An antibody Fv against a DUF2442 domain-containing protein

The surface this binder covers is a charged, largely helical patch, together with a neighbouring strand and loop, on a DUF2442 domain-containing protein from Chromatiaceae. All structures and binding changes here are computed predictions, not laboratory measurements.

Target sequence: MDWDVKEAHVLEHGCIYVKFADGLEGKVRFQPTAYRGVFAKLRDPAEFNKLMVNGYFVTWPGELDLAPDAMHEQIEQSGEWIIH

Starting Fv: VH: EVQLQESGPSLVKPSQTLSLTCSVTGDSVRSGLWSWIRKFPGNKLEYMGYINQVGSTYYHPSLKSRISITRDTSKNQYYLQLNSVTTEDTATYYCARLGLDYWGQGTSVTVSS VL: DIVLTQSPATLSVTPGDSVSLSCRASQSIEDALHWYQQKSHESPRLLIKYANELESGIPSRFSGSGSGTDFTLSINSVETEDFGMYFCQQAFDETYTFGGGTKLEIK

A model of the two together, with the target as the first chain:
Amino acid sequence: MDWDVKEAHVLEHGCIYVKFADGLEGKVRFQPTAYRGVFAKLRDPAEFNKLMVNGYFVTWPGELDLAPDAMHEQIEQSGEWIIH
Amino acid sequence: EVQLQESGPSLVKPSQTLSLTCSVTGDSVRSGLWSWIRKFPGNKLEYMGYINQVGSTYYHPSLKSRISITRDTSKNQYYLQLNSVTTEDTATYYCARLGLDYWGQGTSVTVSS
Amino acid sequence: DIVLTQSPATLSVTPGDSVSLSCRASQSIEDALHWYQQKSHESPRLLIKYANELESGIPSRFSGSGSGTDFTLSINSVETEDFGMYFCQQAFDETYTFGGGTKLEIK
């Protein structure tokens, strides 16, 4: 799929770089309000930096996934996806 | 097993730069996240900062103007520089993996004339 | 800044006693609190993550509880190797603030 995530890594706490199979690249940025529910532990930099990519999407331990199609759409429109 | 070892001078004069090295074995500095912590006389611990897999750093606000954390992935080492030291920087300095599950032995640094 | 206050500063006990050490945060840190042990001339050792998650290799006599602002480290039946300093540390933000410590000493 065009929105399959090929590469991702942490730039700084709350901000990641991503690159898609179609060559689109950009950033995902977590606002402080995004760290709630299942994402609450990502407020800790040690947990945030456990970021992985499985060839399809970005994930953290515990199956904390980011939707690659939504991510691709936001990055295509504005260069980044700001998660609230 | 991950092991960390601090090295550097035990005595530094006021206004000089404190430079410490952390040597890492059993893990890769390139792929890990690495911290510096210090313990003052009187058992007060202070988290100083970390460096991540892409070389980006976090520094404690109280140190931000004076601290630098860098790395050399070919030597599997990372470094602390603390500029313009005073006697209040006298402490035991530890390197540790982020998450603070593995620590070095610590190195005692005295800042004195 | 998040301030962690540990109490008591010193706790004198006999081996076999059960004890509780307190850590209080100046604001809610949810469950983002870790506990460390530091014996003389040693580095800190991580005991408990996220208030109640016991680290691998740590004896089951150690346990943690609490959330929000009030946290407790409990040691059921203190052993002689348990004497030393205990620190709490918040992982709620990047400042990773430590408490002032509690010294557990033999009575």

Binder residues are marked HC (heavy chain) or LC (light chain), numbered sequentially along each chain. Each round starts from the best design so far and is compared with it.

Does HC Y50N/LC Y50E make this a better binder? No, it is predicted to be far worse. HC Y50 rests against target P45, while LC Y50 touches target K41 and E47 and hydrogen bonds to D44. The variant has no reliable docked model. Losing either ring could be responsible, as could bringing a glutamate near the target's acids.

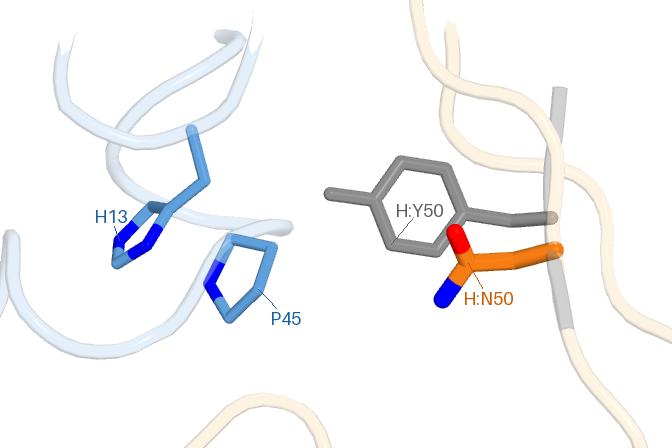
HC Y50N, overlaid on the earlier pose near target H13 and P45, with the old side chain gray, the new one orange and target residues blue. These views use one predicted model apiece and draw its polar contacts as dashes; some don't hold up in repeat predictions, and the text doesn't count them.

Suppose we need to at least match the best design so far: does HC Q53H/LC Y96F clear that bar? No, it falls far short in the prediction. HC Q53 only grazes target N49, but LC Y96 lies against target D44 and P45 and hydrogen bonds to D44 and the A46 backbone. Phenylalanine lacks the hydroxyl for such bonds, which may be why no dependable pose emerges, though HC H53 could contribute.

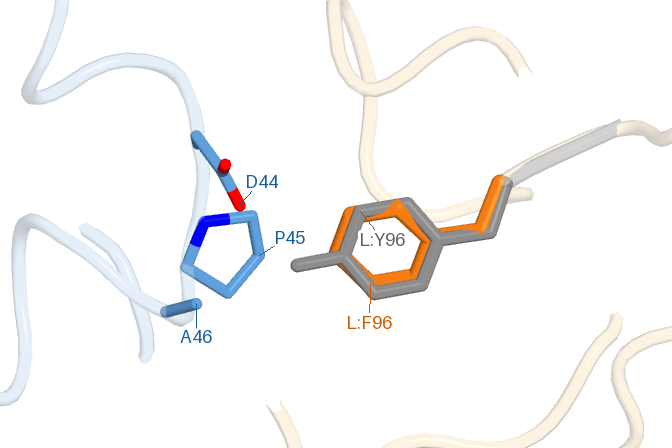
LC Y96F, overlaid on the earlier pose beside target D44, P45 and A46.

Imagine a version differing only by LC D93S: how would its predicted affinity compare? It is higher, and the substitution is kept. Neither side chain makes steady contact with the target, and LC Y96 loses its bond to the target A46 backbone, so contacts do not explain the gain. Removing a negative charge from an acidic CDR-L3 may help.

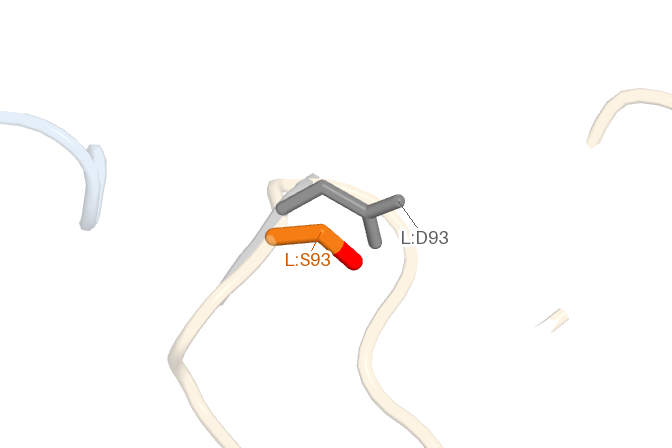
LC D93S, with no target residue close enough to draw.

Which way does predicted binding move with LC F92E? Sharply downward. The phenylalanine lies against target R43, and the glutamate keeps that contact and adds a salt bridge. An ion pair is not automatically a gain: LC E30 already pairs with this arginine, and another acid may crowd like charges or be costly to strip of water.

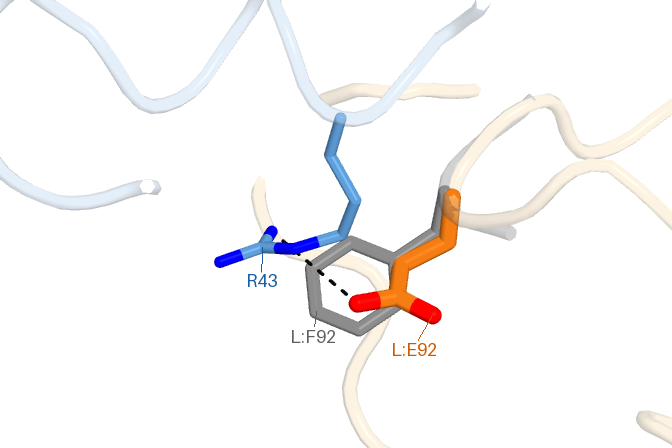
LC F92E beside target R43.

If we introduce HC N52D/LC Y96L, should we expect improvement? No, expect a steep decline. HC N52 hydrogen bonds to the target L11 backbone, and aspartate cannot donate a hydrogen bond as an amide can. Leucine at LC 96 offers target D44 no polar partner. The model finds no convincing pose, and either change could be the cause.

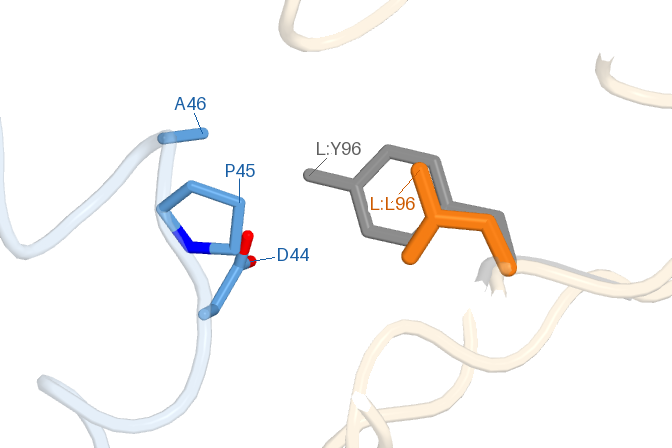
LC Y96L, overlaid on the earlier pose near target D44, P45 and A46.

Does HC L98P/LC F92Y improve the binder? No, the prediction is worse. HC L98 sits against target P45 and A46, whereas the proline has no steady contact, although HC L33 now reaches P45. LC Y92 meets target R43 as the phenylalanine does. Proline may distort CDR-H3, but the two effects cannot be separated.

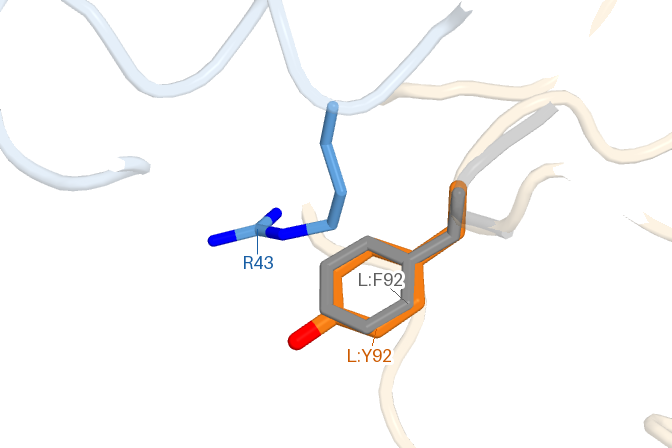
LC F92Y next to target R43.

Is LC T95A at least as good as the best design so far? Yes, it roughly matches it in the prediction, but is not adopted. Neither threonine nor alanine holds a contact with the target, consistent with a position that tolerates trimming.

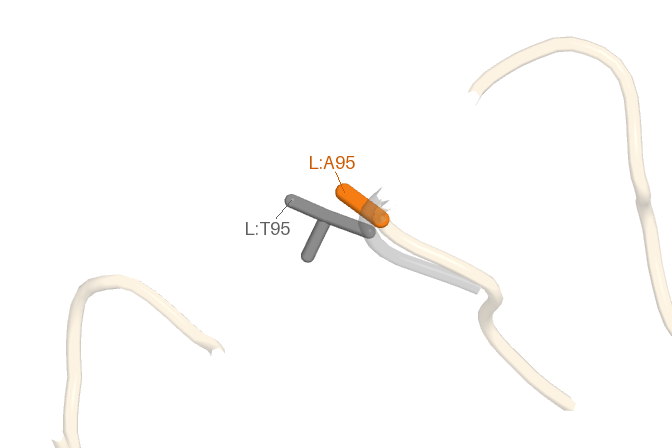
LC T95A, with no target residue near enough to show.

How would the modelled affinity of HC N52Y/HC G99V compare? It is far lower. Tyrosine puts a bulky ring in place of the small amide bonded to the target L11 backbone, and valine adds a branched side chain where glycine just brushes target A46. With no trustworthy pose, crowding at either site is only a possibility.

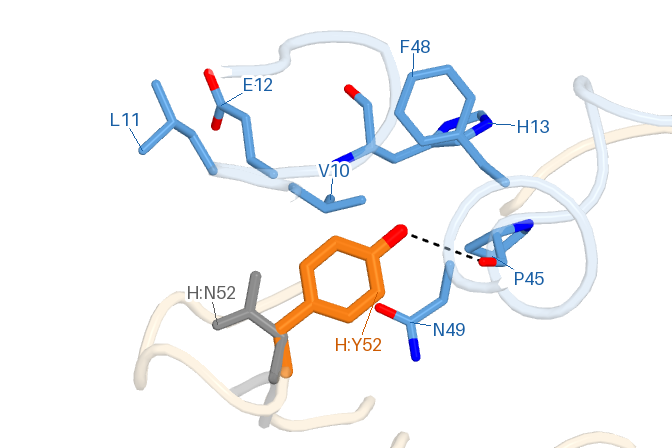
HC N52Y with target V10, L11, E12, H13, P45, F48 and N49.

In which direction does HC L33I/LC T95A shift predicted binding? Upward, and both substitutions are carried forward. Isoleucine contacts target N49 just as leucine does, and LC A95 stays clear of the target. Since LC T95A alone is neutral, the isoleucine probably supplies the gain, though the contacts do not show how.

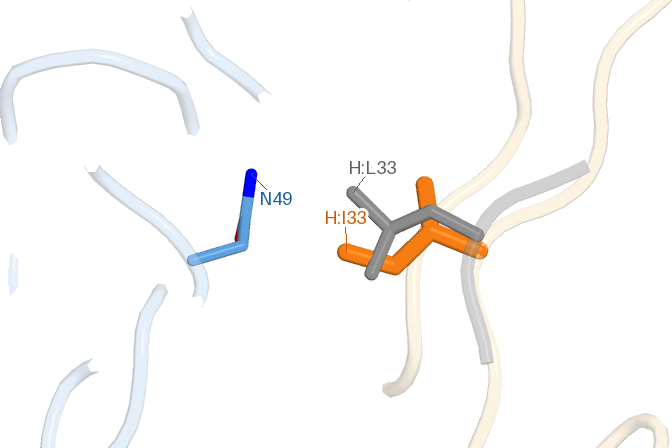
HC L33I beside target N49.

Should we expect HC I33L/LC F92A to improve matters? No, expect no meaningful change, so the pair is not kept. Leucine retains the contact with target N49, while alanine scarcely reaches target R43. The LC F92 ring therefore looks dispensable here, suggesting that the earlier glutamate suffers from what it adds rather than from the missing ring.

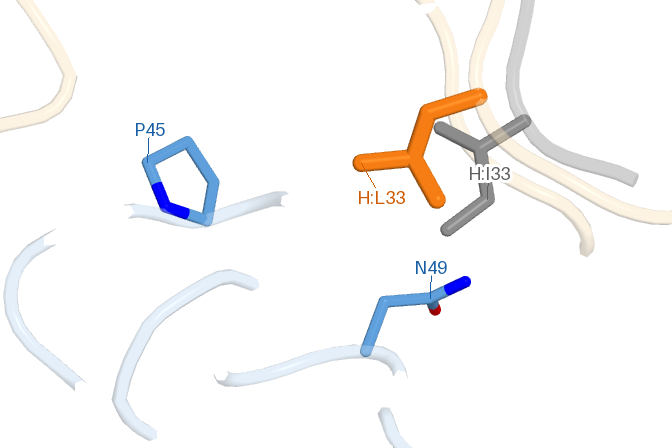
HC I33L with target P45 and N49.

Does HC Q53L/LC Y96L make a better binder? No, a far worse one is predicted, with no well-defined pose. HC 53, at the fringe of target N49, loses its polar group, and LC 96 loses the tyrosine that engages target D44 and P45. The recurrence of LC Y96L in a large decline points toward it, without isolating it.

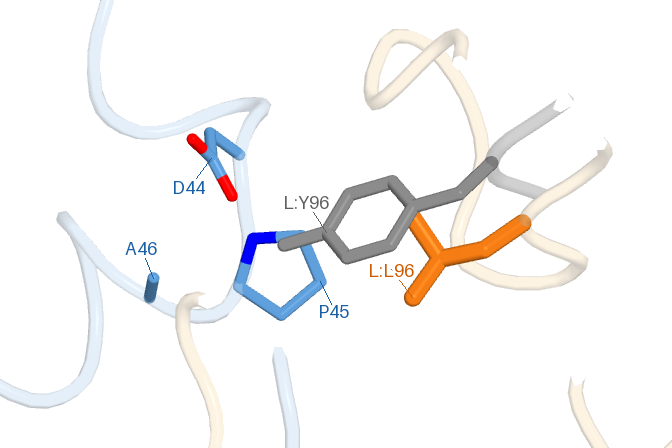
LC Y96L near target D44, P45 and A46.

Does LC A91V/LC Y96I at least equal the best design so far? No, it is modelled as falling well short. Valine touches target D44 as alanine does, but isoleucine gives up the tyrosine's hydrogen bond to D44 and its packing with D44 and P45. LC Y50 also loses its packing against target E47. A shorter, nonpolar side chain seems ill suited to LC 96, though the valine may share the blame.

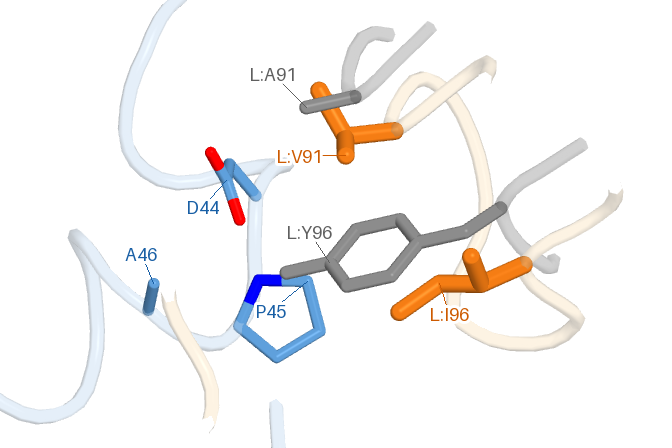
LC Y96I and LC A91V with target D44, P45 and A46.

Picture a variant with HC Y50F/LC E30K: where would its predicted affinity stand? Far lower, and its placement on the target is uncertain. HC 50 keeps the ring that lay against target P45 and loses only a hydroxyl. At LC 30, a positive charge replaces the salt-bridge partner of target R43. Repulsion is the more obvious suspect, but the hydroxyl may matter too.

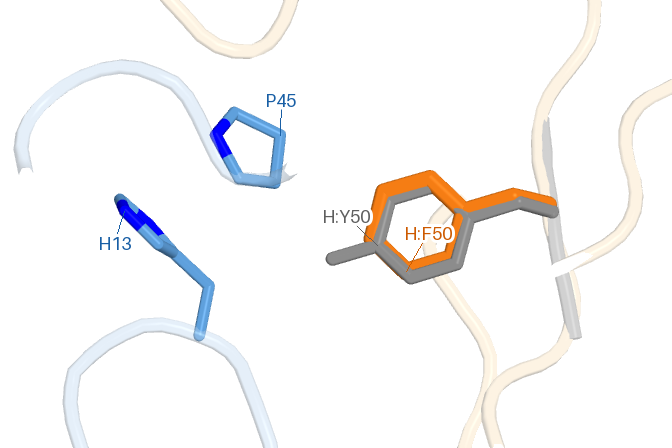
HC Y50F, overlaid on the earlier pose near target H13 and P45.

What direction does predicted binding take with HC Y50V/HC S56T? Steeply downward, without a credible pose. Valine probably cannot cover target P45 as tyrosine does. Threonine keeps a hydroxyl like the one bonded to the target L11 backbone, but its extra methyl could interfere.

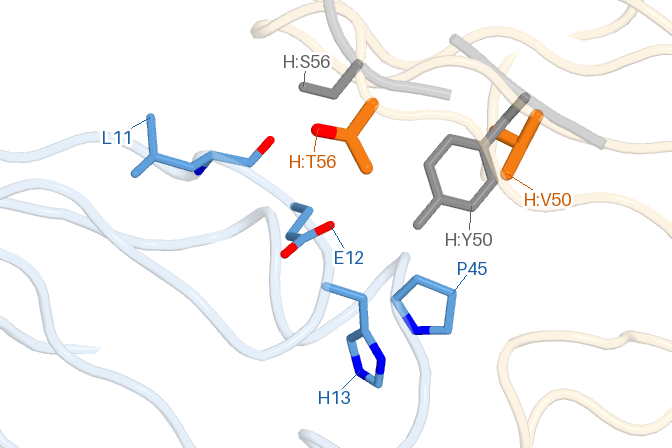
HC Y50V and HC S56T, overlaid on the earlier pose with target L11, E12, H13 and P45.

If we introduce HC I33L/HC G99P, should the binder improve? Yes, improvement is expected, and both are kept. Leucine reaches target P45 as well as N49, while proline, like glycine, only skims target A46. LC Y50 gains a hydrogen bond to target E47, and HC L98 loses its contacts with target P45 and A46. The proline is all that separates this design from the neutral LC T95A variant, so it likely drives the gain, perhaps by stiffening CDR-H3.

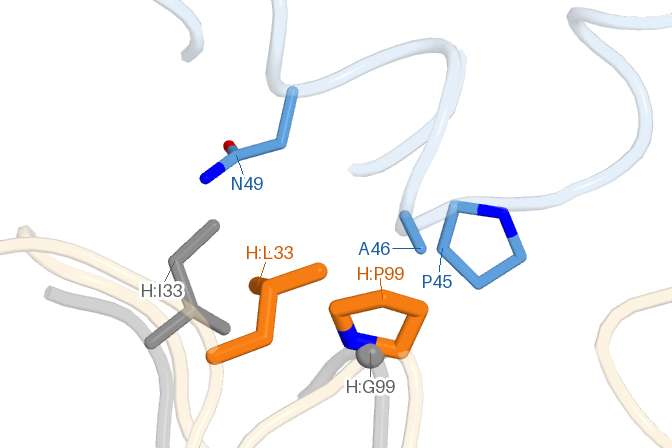
HC I33L and HC G99P with target P45, A46 and N49.

Does LC E94H make the binder better? No, it is computed to be worse. Histidine lies against target H13 and P45 just as glutamate does, so the contacts leave the decline unexplained. A negative charge may simply suit the vicinity of target H13 and R43.

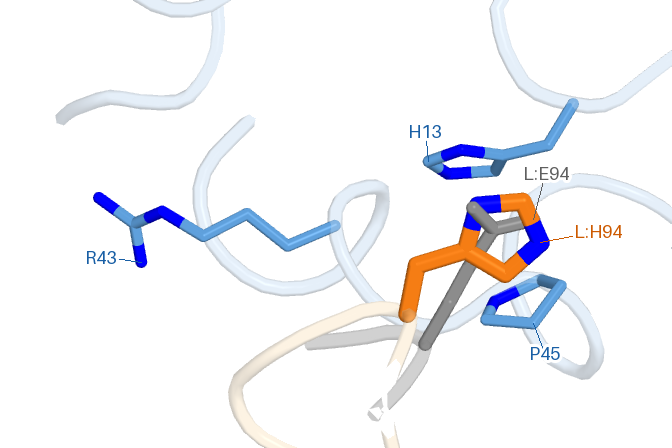
LC E94H with target H13, R43 and P45.

Can HC N52R/HC S56R meet the standard of the best design so far? No, it is predicted to miss by a wide margin. Both original side chains are short and hydrogen bond to the target L11 backbone. Two long, positive arginines probably cannot fit that close approach, and no reliable pose is found.

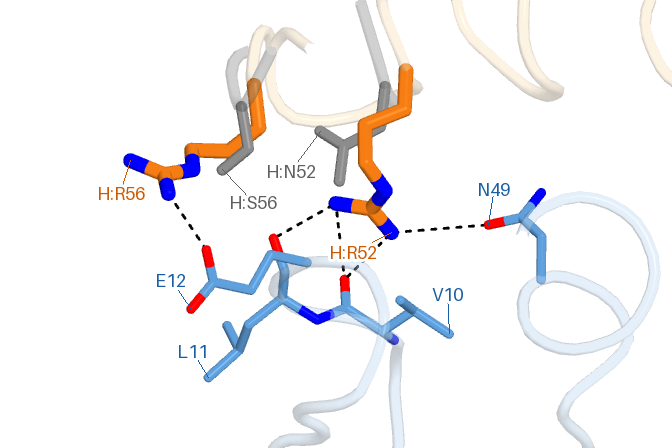
HC N52R and HC S56R near target V10, L11, E12 and N49.

The best design overall carries HC G99P/LC D93S/LC T95A, with HC 33 back to leucine. It is predicted to bind far better than the start, with a confidently modelled interface, although none of the three changed residues makes substantial contact with the target.

Final Fv: VH: EVQLQESGPSLVKPSQTLSLTCSVTGDSVRSGLWSWIRKFPGNKLEYMGYINQVGSTYYHPSLKSRISITRDTSKNQYYLQLNSVTTEDTATYYCARLPLDYWGQGTSVTVSS VL: DIVLTQSPATLSVTPGDSVSLSCRASQSIEDALHWYQQKSHESPRLLIKYANELESGIPSRFSGSGSGTDFTLSINSVETEDFGMYFCQQAFSEAYTFGGGTKLEIK

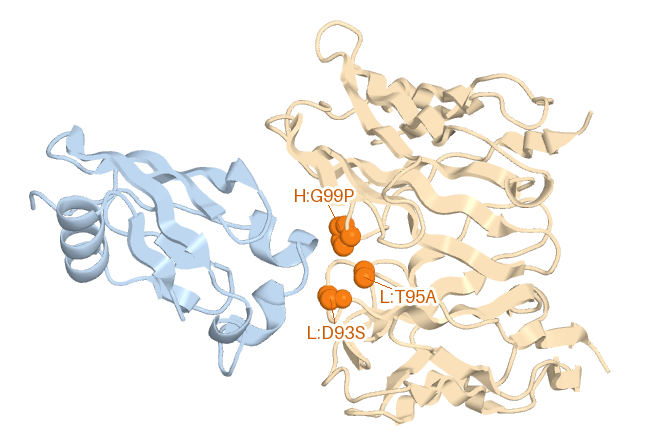
The final complex, with the target pale blue, the binder pale orange and side chains that differ from the start as orange spheres.

For this target, the predictions favor tyrosines around D44 and P45: LC Y96 and LC Y50 hydrogen bond to D44, LC Y50 also engages K41 and E47, and HC Y50 covers P45. They favor short polar side chains, HC N52 and HC S56, against the target L11 backbone. Every variant altering one of these tyrosines or polar residues fares far worse, though always with a second substitution present. The favored design also places LC E30 opposite target R43, LC E53 opposite K41, LC E94 beside H13, and an aliphatic HC 33 against N49.

Behind those contacts, the predictions favor serine over aspartate at LC 93 and proline at HC 99. They argue against an acid at LC 92 and histidine at LC 94 and, less conclusively, against a positive charge at LC 30, proline at HC 98 and bulky residues facing target L11.